# Antibody contacts on an S4 domain protein

An arginine in a loop of the target, an RNA-binding S4 domain-containing protein from Sphingomonadales, met both acidic and hydrophobic side chains of the starting antibody Fv. All structures and binding changes here came from computed predictions of each variant's interface, not from measurement.

Target sequence: MRIDRLLWMLRMAKTRSQAQALVAKGHVRLNGRRVLRAACGVGTGDVLVLPMASGVRVIAIDALPARRGPADEARRHYHEIESVSQQATDA

Starting design: VH: QVQLVQSGAEVKKPGSSVKVSCKASGYTFSKRAIHWVRQAPGQGLEWMGEILSRFGLRDYNQRFKGRVTITADESTSTAYMELSSLRSEDTAVYYCARALNLFRGELDIWGQGTLVTVSS VL: DIVMTQTPLSLSVTPGQPASISCRSSQSLSSELLPDLLHWYLQKPGQSPQLLIYEVSNRASGVPDRFSGSGSGTDFTLKISRVEAEDVGVYYCMQYSYLPGTFGQGTKLEIK

Structure prediction before any mutation:
Amino acid sequence: MRIDRLLWMLRMAKTRSQAQALVAKGHVRLNGRRVLRAACGVGTGDVLVLPMASGVRVIAIDALPARRGPADEARRHYHEIESVSQQATDA
Amino acid sequence: QVQLVQSGAEVKKPGSSVKVSCKASGYTFSKRAIHWVRQAPGQGLEWMGEILSRFGLRDYNQRFKGRVTITADESTSTAYMELSSLRSEDTAVYYCARALNLFRGELDIWGQGTLVTVSS
Amino acid sequence: DIVMTQTPLSLSVTPGQPASISCRSSQSLSSELLPDLLHWYLQKPGQSPQLLIYEVSNRASGVPDRFSGSGSGTDFTLKISRVEAEDVGVYYCMQYSYLPGTFGQGTKLEIK
Repeated sequence: MRIDRLLWMLRMAKTRSQAQALVAKGHVRLNGRRVLRAACGVGTGDVLVLPMASGVRVIAIDALPARRGPADEARRHYHEIESVSQQATDA
Repeated sequence: QVQLVQSGAEVKKPGSSVKVSCKASGYTFSKRAIHWVRQAPGQGLEWMGEILSRFGLRDYNQRFKGRVTITADESTSTAYMELSSLRSEDTAVYYCARALNLFRGELDIWGQGTLVTVSS
Repeated sequence: DIVMTQTPLSLSVTPGQPASISCRSSQSLSSELLPDLLHWYLQKPGQSPQLLIYEVSNRASGVPDRFSGSGSGTDFTLKISRVEAEDVGVYYCMQYSYLPGTFGQGTKLEIK
């Protein structure tokens, strides 16, 4: 599945255009590699690093969604990596 | 006390390589990125790249066209920057710096700098 | 690459007077998913750079409240409400909203 569509379906972005813009900035990683193309393929078992306003999310894809459903449905398709949590800031 | 201590100044010939070390203390090394920034004499700052060992993540400024390699050793809490095919314009002070937050470029603690002089 | 343009490049200020430094990006740094990743550094004479302001307006640890940052999109400002002798040095803005991260040219602040 295209990463821009996946991010939109998982509610990581409100629109596909926002997902495309996030990827274009170059901060998203797939299996440790930088993603610069919104058409980049993502599948089950892949790991995404997503910089967000609240911190960095590291998620593993457990299943590909069939639609953009409610948040509870979206969360069934991925899990947070237990070895990675949102970074505490030292102010 | 959070501290970054860099290796000493170096004098290099054109075409050679240099490897600068940056030893971190006072925090969990794997939780924070280390960035490398250089400054030519009398000039501004130039971002070279970053490493976050926890995720095996490395990013480089493409301006260096693959001449820069950034590595880390978690067991010694030490980051390394190697610049190959040195030119006279690579004469600069090389800084390592710790990120405050991941992937935001907020460099809150800096090393003392390492002067690398490239001369024939 | 994003070009960061600072004005003025040099600033001479009487102690106790305010100072203002402008930083403009060649394209908008705004994002709905991340804050504007625009930071300010001070390099005092003979020293390493130090973080003053991160993410536009947040003061770094130990930075006096006479330093403030503002702006969005393409236009950002660092203000010093009352310049002190210890504030001399070169001020750099830096963006990290787009890779590679890029710095402005620097603004040298001197005491008159």

Binder residues are marked VH or VL and numbered sequentially along each chain.

## CDR-L1 and CDR-H3

With VH Leu57 to Ile, VH Leu100 to Arg and VL Leu34 to Gln, the binder was predicted to bind far more avidly. VL Leu34 had rested against target Pro51 and Met52; glutamine reached target Leu22 and hydrogen-bonded to the Pro51 backbone, which a leucine side chain cannot do. VH Ile57 stayed against target Arg29, and VH Arg100 had no steady partner. The replacements shared the credit, and this variant became the current lead.

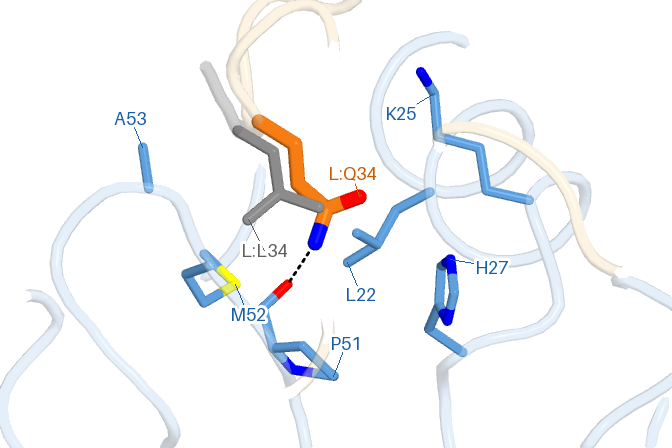
VL Leu34 to Gln, with the old side chain gray, the new one orange, and target residues including Leu22, Pro51 and Met52 blue. Here and below, any dashes link polar atoms that lie close in one sampled model; the text counts only contacts that most of the models share.

Model output for VH Arg104 to Ser, VL Leu33 to Ile and VL Gln34 to Leu showed greatly impaired binding. The arginine and glutamine had hydrogen-bonded to the target backbone from Pro51 to Ala53. Losing those donors may have mattered, but the complex could not be placed reliably.

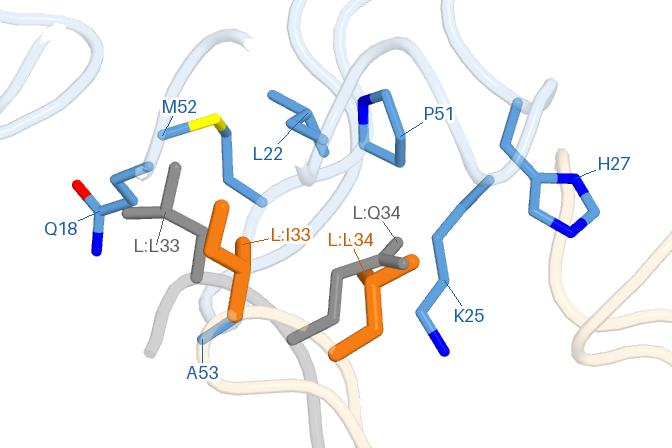
VL Leu33 to Ile and Gln34 to Leu, near target Leu22, Pro51 and Ala53.

After VH Arg104 to Phe and VL Leu99 to Ile, the predicted grip was looser than the current lead's. Phenylalanine lay against target Pro51 and Gln86 but gave up arginine's bonds to the backbone of target Met52 and Ala53. VL Ile99 kept leucine's contacts, making the VH replacement the likelier cause, though it was not isolated.

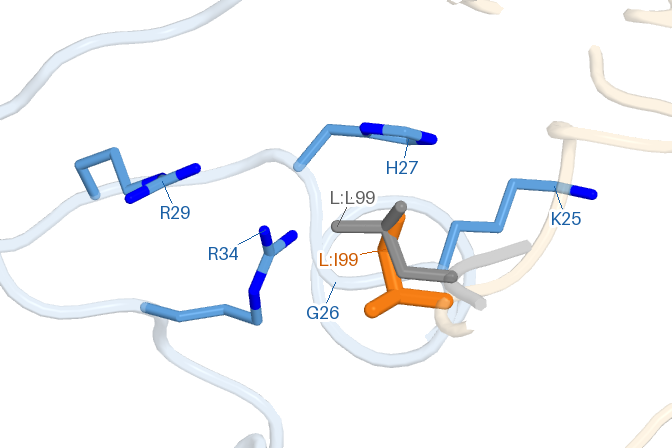
VL Leu99 to Ile, near target Lys25, His27 and Arg34.

## CDR-H2 and the surrounding loops

Per the model, VH Arg54 to Lys probably left recognition intact. A salt bridge to target Glu82 disappeared, suggesting that it contributed little. The replacement was not kept.

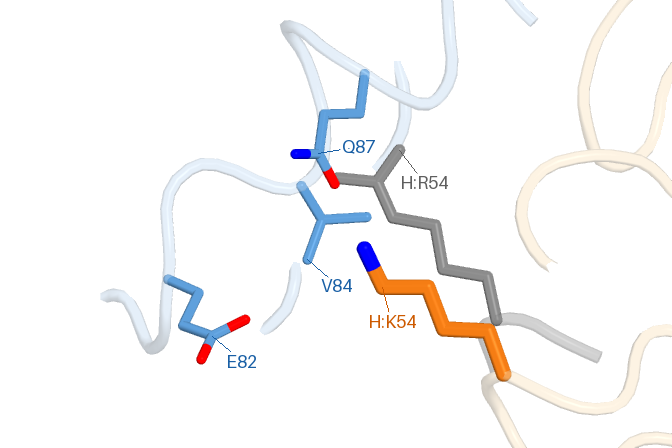
VH Arg54 to Lys, near target Glu82 and Val84.

VH Ile57 to Met, VH Asp59 to Glu and VL Leu33 to Ile greatly impaired predicted binding. VH Met57 added contact with target Val49, VH Glu59 retained the salt bridge to target Arg29, and VL Ile33 traded target Ala13 for Met52. VL Ser97 lost its bond to target His27, but these modest shifts did not explain so large a drop.

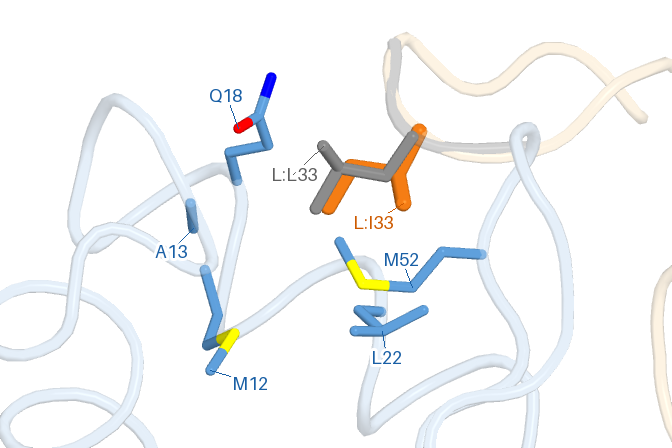
VL Leu33 to Ile, near target Ala13, Leu22 and Met52.

With VH Leu52 to Ile, the binder was expected to bind more avidly. Neither side chain touched the target steadily. Target Val56 gained VH Phe55 as a partner and lost VH Leu102, so the effect may have come through loop shape. This variant became the current lead.

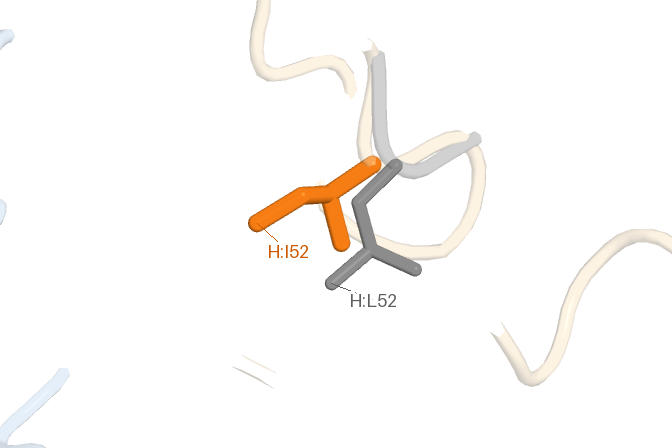
VH Leu52 to Ile, with no target residue close enough to draw.

For VH Phe103 to Ser, VL Gln34 to Phe and VL Leu99 to Asp, the model gave severely impaired binding. No dependable structure emerged. VH Phe103 had covered target Val49, Pro51 and Val56, a hydrophobic patch poorly suited to serine. The step also removed the amide bonded to target Pro51 and the leucine lying against target His27 and Arg34.

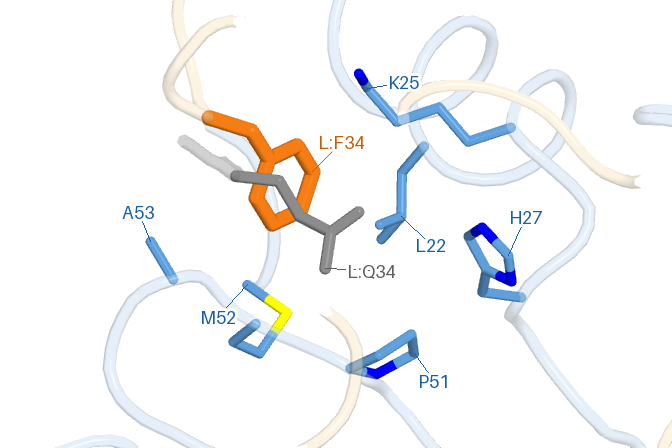
VL Gln34 to Phe, near target Leu22 and Pro51.

The variant with VH Ile57 to Asp and VH Asn101 to Tyr had a far looser computed grip. VH Asp57 gained a salt bridge to target Arg29, while VH Tyr101 lost asparagine's bond to the backbone of target Gln87, and VH Phe55 left target Val56. Extra charge pairing apparently did not offset the losses.

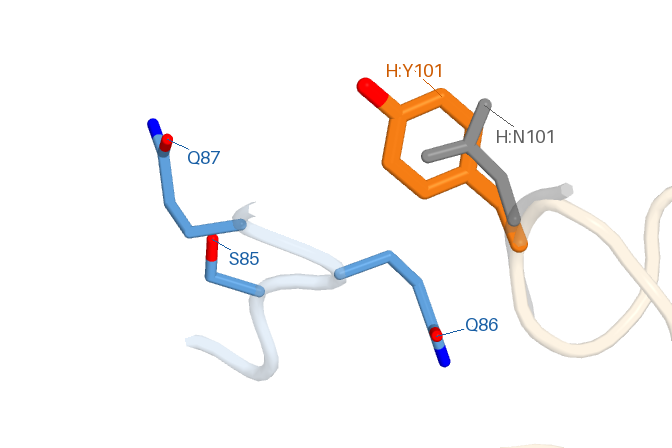
VH Asn101 to Tyr, near target Gln86 and Gln87.

According to the model, VH Arg54 to Lys, repeated on the newer lead, probably left recognition unchanged. This time lysine preserved the salt bridge to target Glu82, so the outcome was alike with or without it. Arginine stayed.

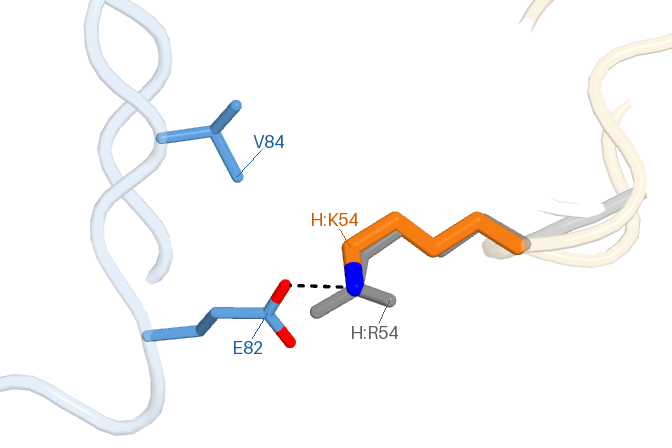
VH Arg54 to Lys, beside target Glu82 and Val84.

## CDR-L1 and CDR-L3

VL Leu37 to Asn made essentially no difference to predicted binding. Neither residue had a lasting contact with the target, and the current lead was unchanged.

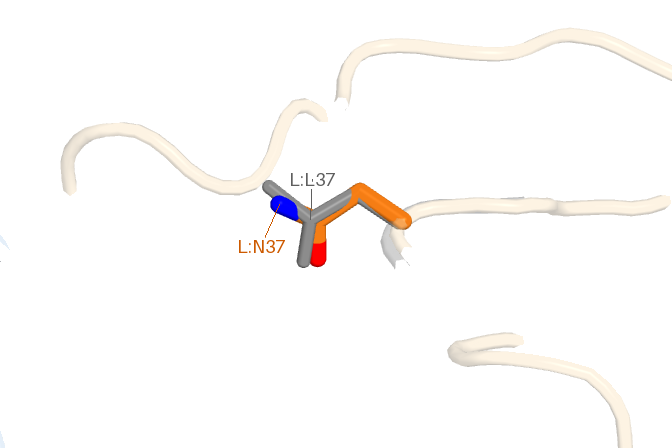
VL Leu37 to Asn, with no target residue near enough to show.

With VL Glu32 to Arg, the binder was predicted to bind far less avidly. Glutamate had hydrogen-bonded to Gln18 on a target helix, whereas arginine merely leaned against it. The position seemed to need a hydrogen-bond acceptor, or to tolerate a long, positive side chain poorly.

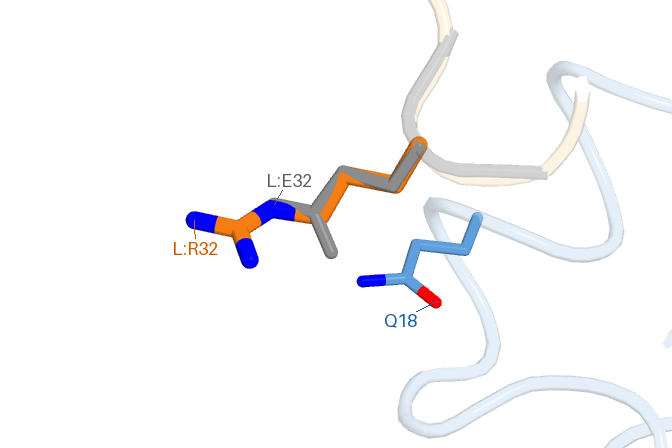
VL Glu32 to Arg, beside target Gln18.

Model output for VL Ser97 to Thr and VL Leu99 to Lys indicated much weaker binding. Both positions kept their backbone hydrogen bonds, but lysine brought a positive charge close to target Arg29. Repulsion was a plausible cause, although neither replacement was tried alone.

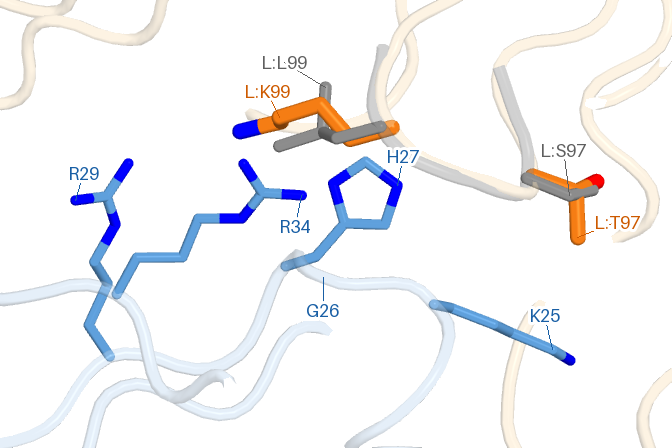
VL Ser97 to Thr and Leu99 to Lys, near target His27, Arg29 and Arg34.

## The target's C-terminal tail

After VH Arg32 to Tyr and VL Leu37 to Asn, the modelled grip was tighter. In CDR-H1, the arginine had only grazed target Ala88 through Asp90. Tyrosine hydrogen-bonded to target Gln87, and VH Arg100 gained bonds to target Gln87 and Ala88. Since VL Asn37 still made no steady contact and had been neutral alone, tyrosine probably supplied the gain. Both replacements entered the current lead.

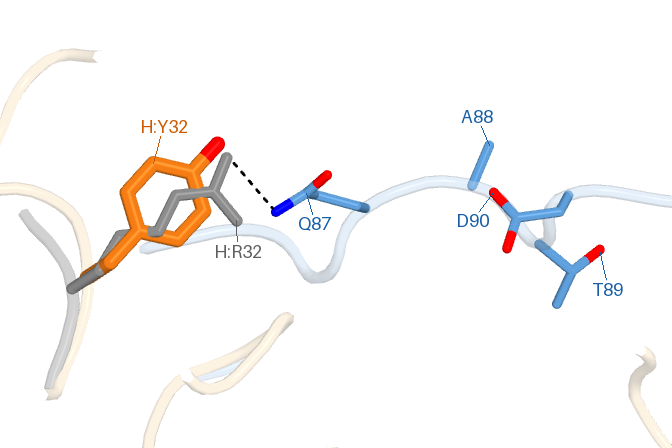
VH Arg32 to Tyr, near target Gln87, Ala88 and Asp90.

Per the model, VH Arg104 to Ser alone sharply impaired recognition. Arginine had linked the backbone of target Met52 and Ala53 with target Gln86, a span serine was presumably too short to cover. VH Tyr32 and VH Arg100 also lost their hold on target Gln87.

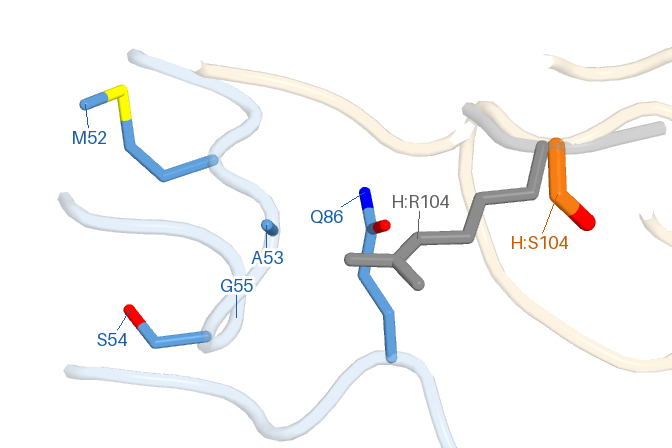
VH Arg104 to Ser, near target Met52, Ala53 and Gln86.

## The target's basic residues and hydrophobic patch

VH Ile57 to Glu and VH Asp59 to Trp greatly weakened predicted binding. The old residues had met target Arg29 through nonpolar contact and a salt bridge, respectively. Tryptophan cannot form that bridge, and the structure was too uncertain to show whether glutamate took it over.

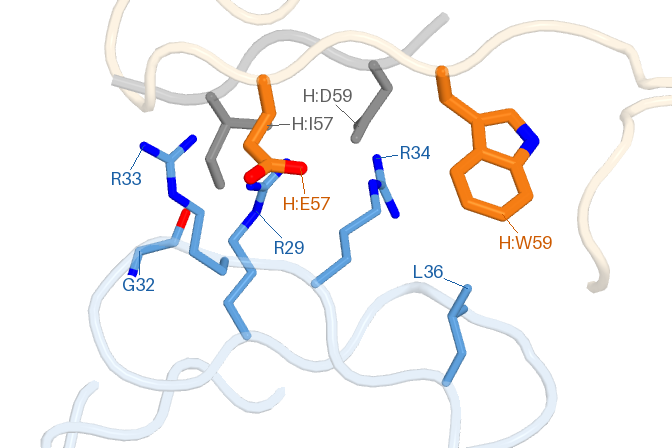
VH Ile57 to Glu and Asp59 to Trp, near target Arg29 and Arg34.

With VH Arg104 to Ser, VL Ser31 to Asp and VL Leu33 to Phe, the binder was expected to bind far less avidly. VL Asp31 gained a salt bridge to target Lys25, and VL Phe33 kept leucine's partners. VH Ser104 again lost touch with the target, which alone could have accounted for the drop.

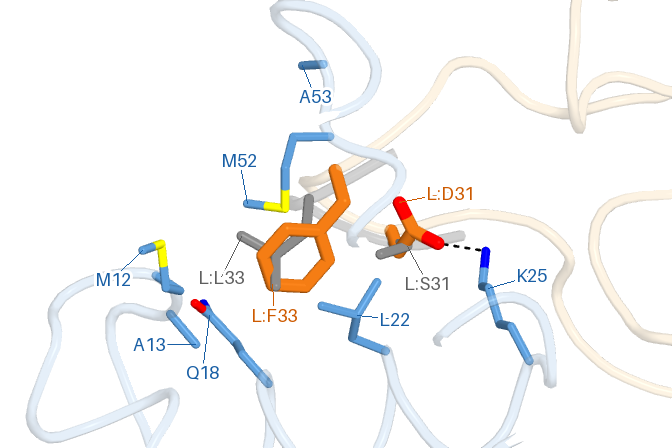
VL Ser31 to Asp and Leu33 to Phe, near target Leu22, Lys25 and Met52.

For VH Asp59 to Trp, VH Arg100 to Trp and VH Phe103 to His, model output showed greatly impaired binding. The step removed the charges paired with target Arg29 and Asp90 and made the ring that had covered the hydrophobic patch more polar. Without a trustworthy structure or single replacements, these effects could not be separated.

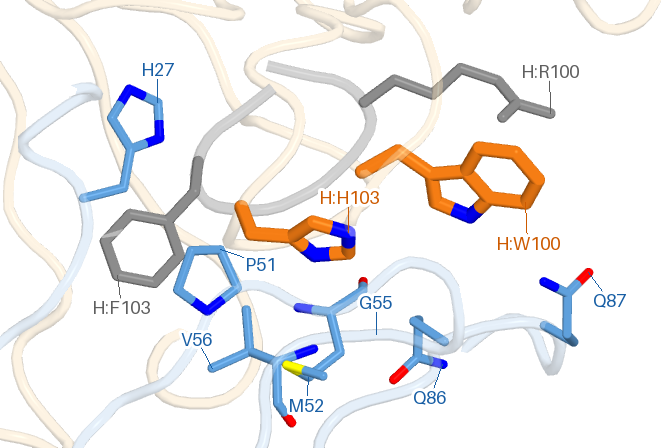
VH Arg100 to Trp and Phe103 to His, near target Pro51, Val56 and Gln87.

## The whole interface

The best design carried VH Arg32 to Tyr, Leu52 to Ile, Leu57 to Ile and Leu100 to Arg, with VL Leu34 to Gln and Leu37 to Asn. Its interface was confidently modelled, and its predicted binding was far better than the starting design's.

Final design: VH: QVQLVQSGAEVKKPGSSVKVSCKASGYTFSKYAIHWVRQAPGQGLEWMGEIISRFGIRDYNQRFKGRVTITADESTSTAYMELSSLRSEDTAVYYCARARNLFRGELDIWGQGTLVTVSS VL: DIVMTQTPLSLSVTPGQPASISCRSSQSLSSELQPDNLHWYLQKPGQSPQLLIYEVSNRASGVPDRFSGSGSGTDFTLKISRVEAEDVGVYYCMQYSYLPGTFGQGTKLEIK

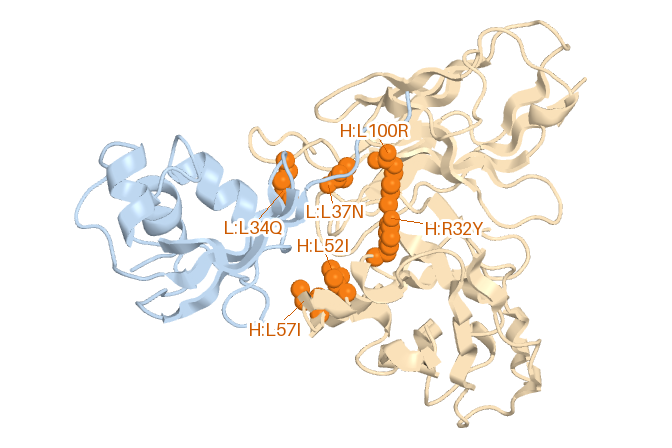
The final complex, with the target pale blue, the binder pale orange and side chains that differ from the start as orange spheres.

The predictions most clearly favored a long hydrogen-bond donor, VH Arg104, at the backbone of target Met52 and Ala53, and an acceptor, VL Glu32, at target Gln18. They also favored VH Tyr32 at the target's tail and, indirectly, VH Ile52.

Combined steps gave less direct support for the amide of VL Gln34 at target Pro51, aromatic VH Phe103 on the hydrophobic patch, aliphatic VL Leu33 and VL Leu99, and nonpolar VH Ile57 with acidic VH Asp59 at target Arg29. VH position 54 accepted either arginine or lysine.

The predictions disfavored serine at VH 104, arginine at VL 32 and possibly lysine at VL 99. New salt bridges did not rescue variants that gave up hydrogen bonds to the target's backbone.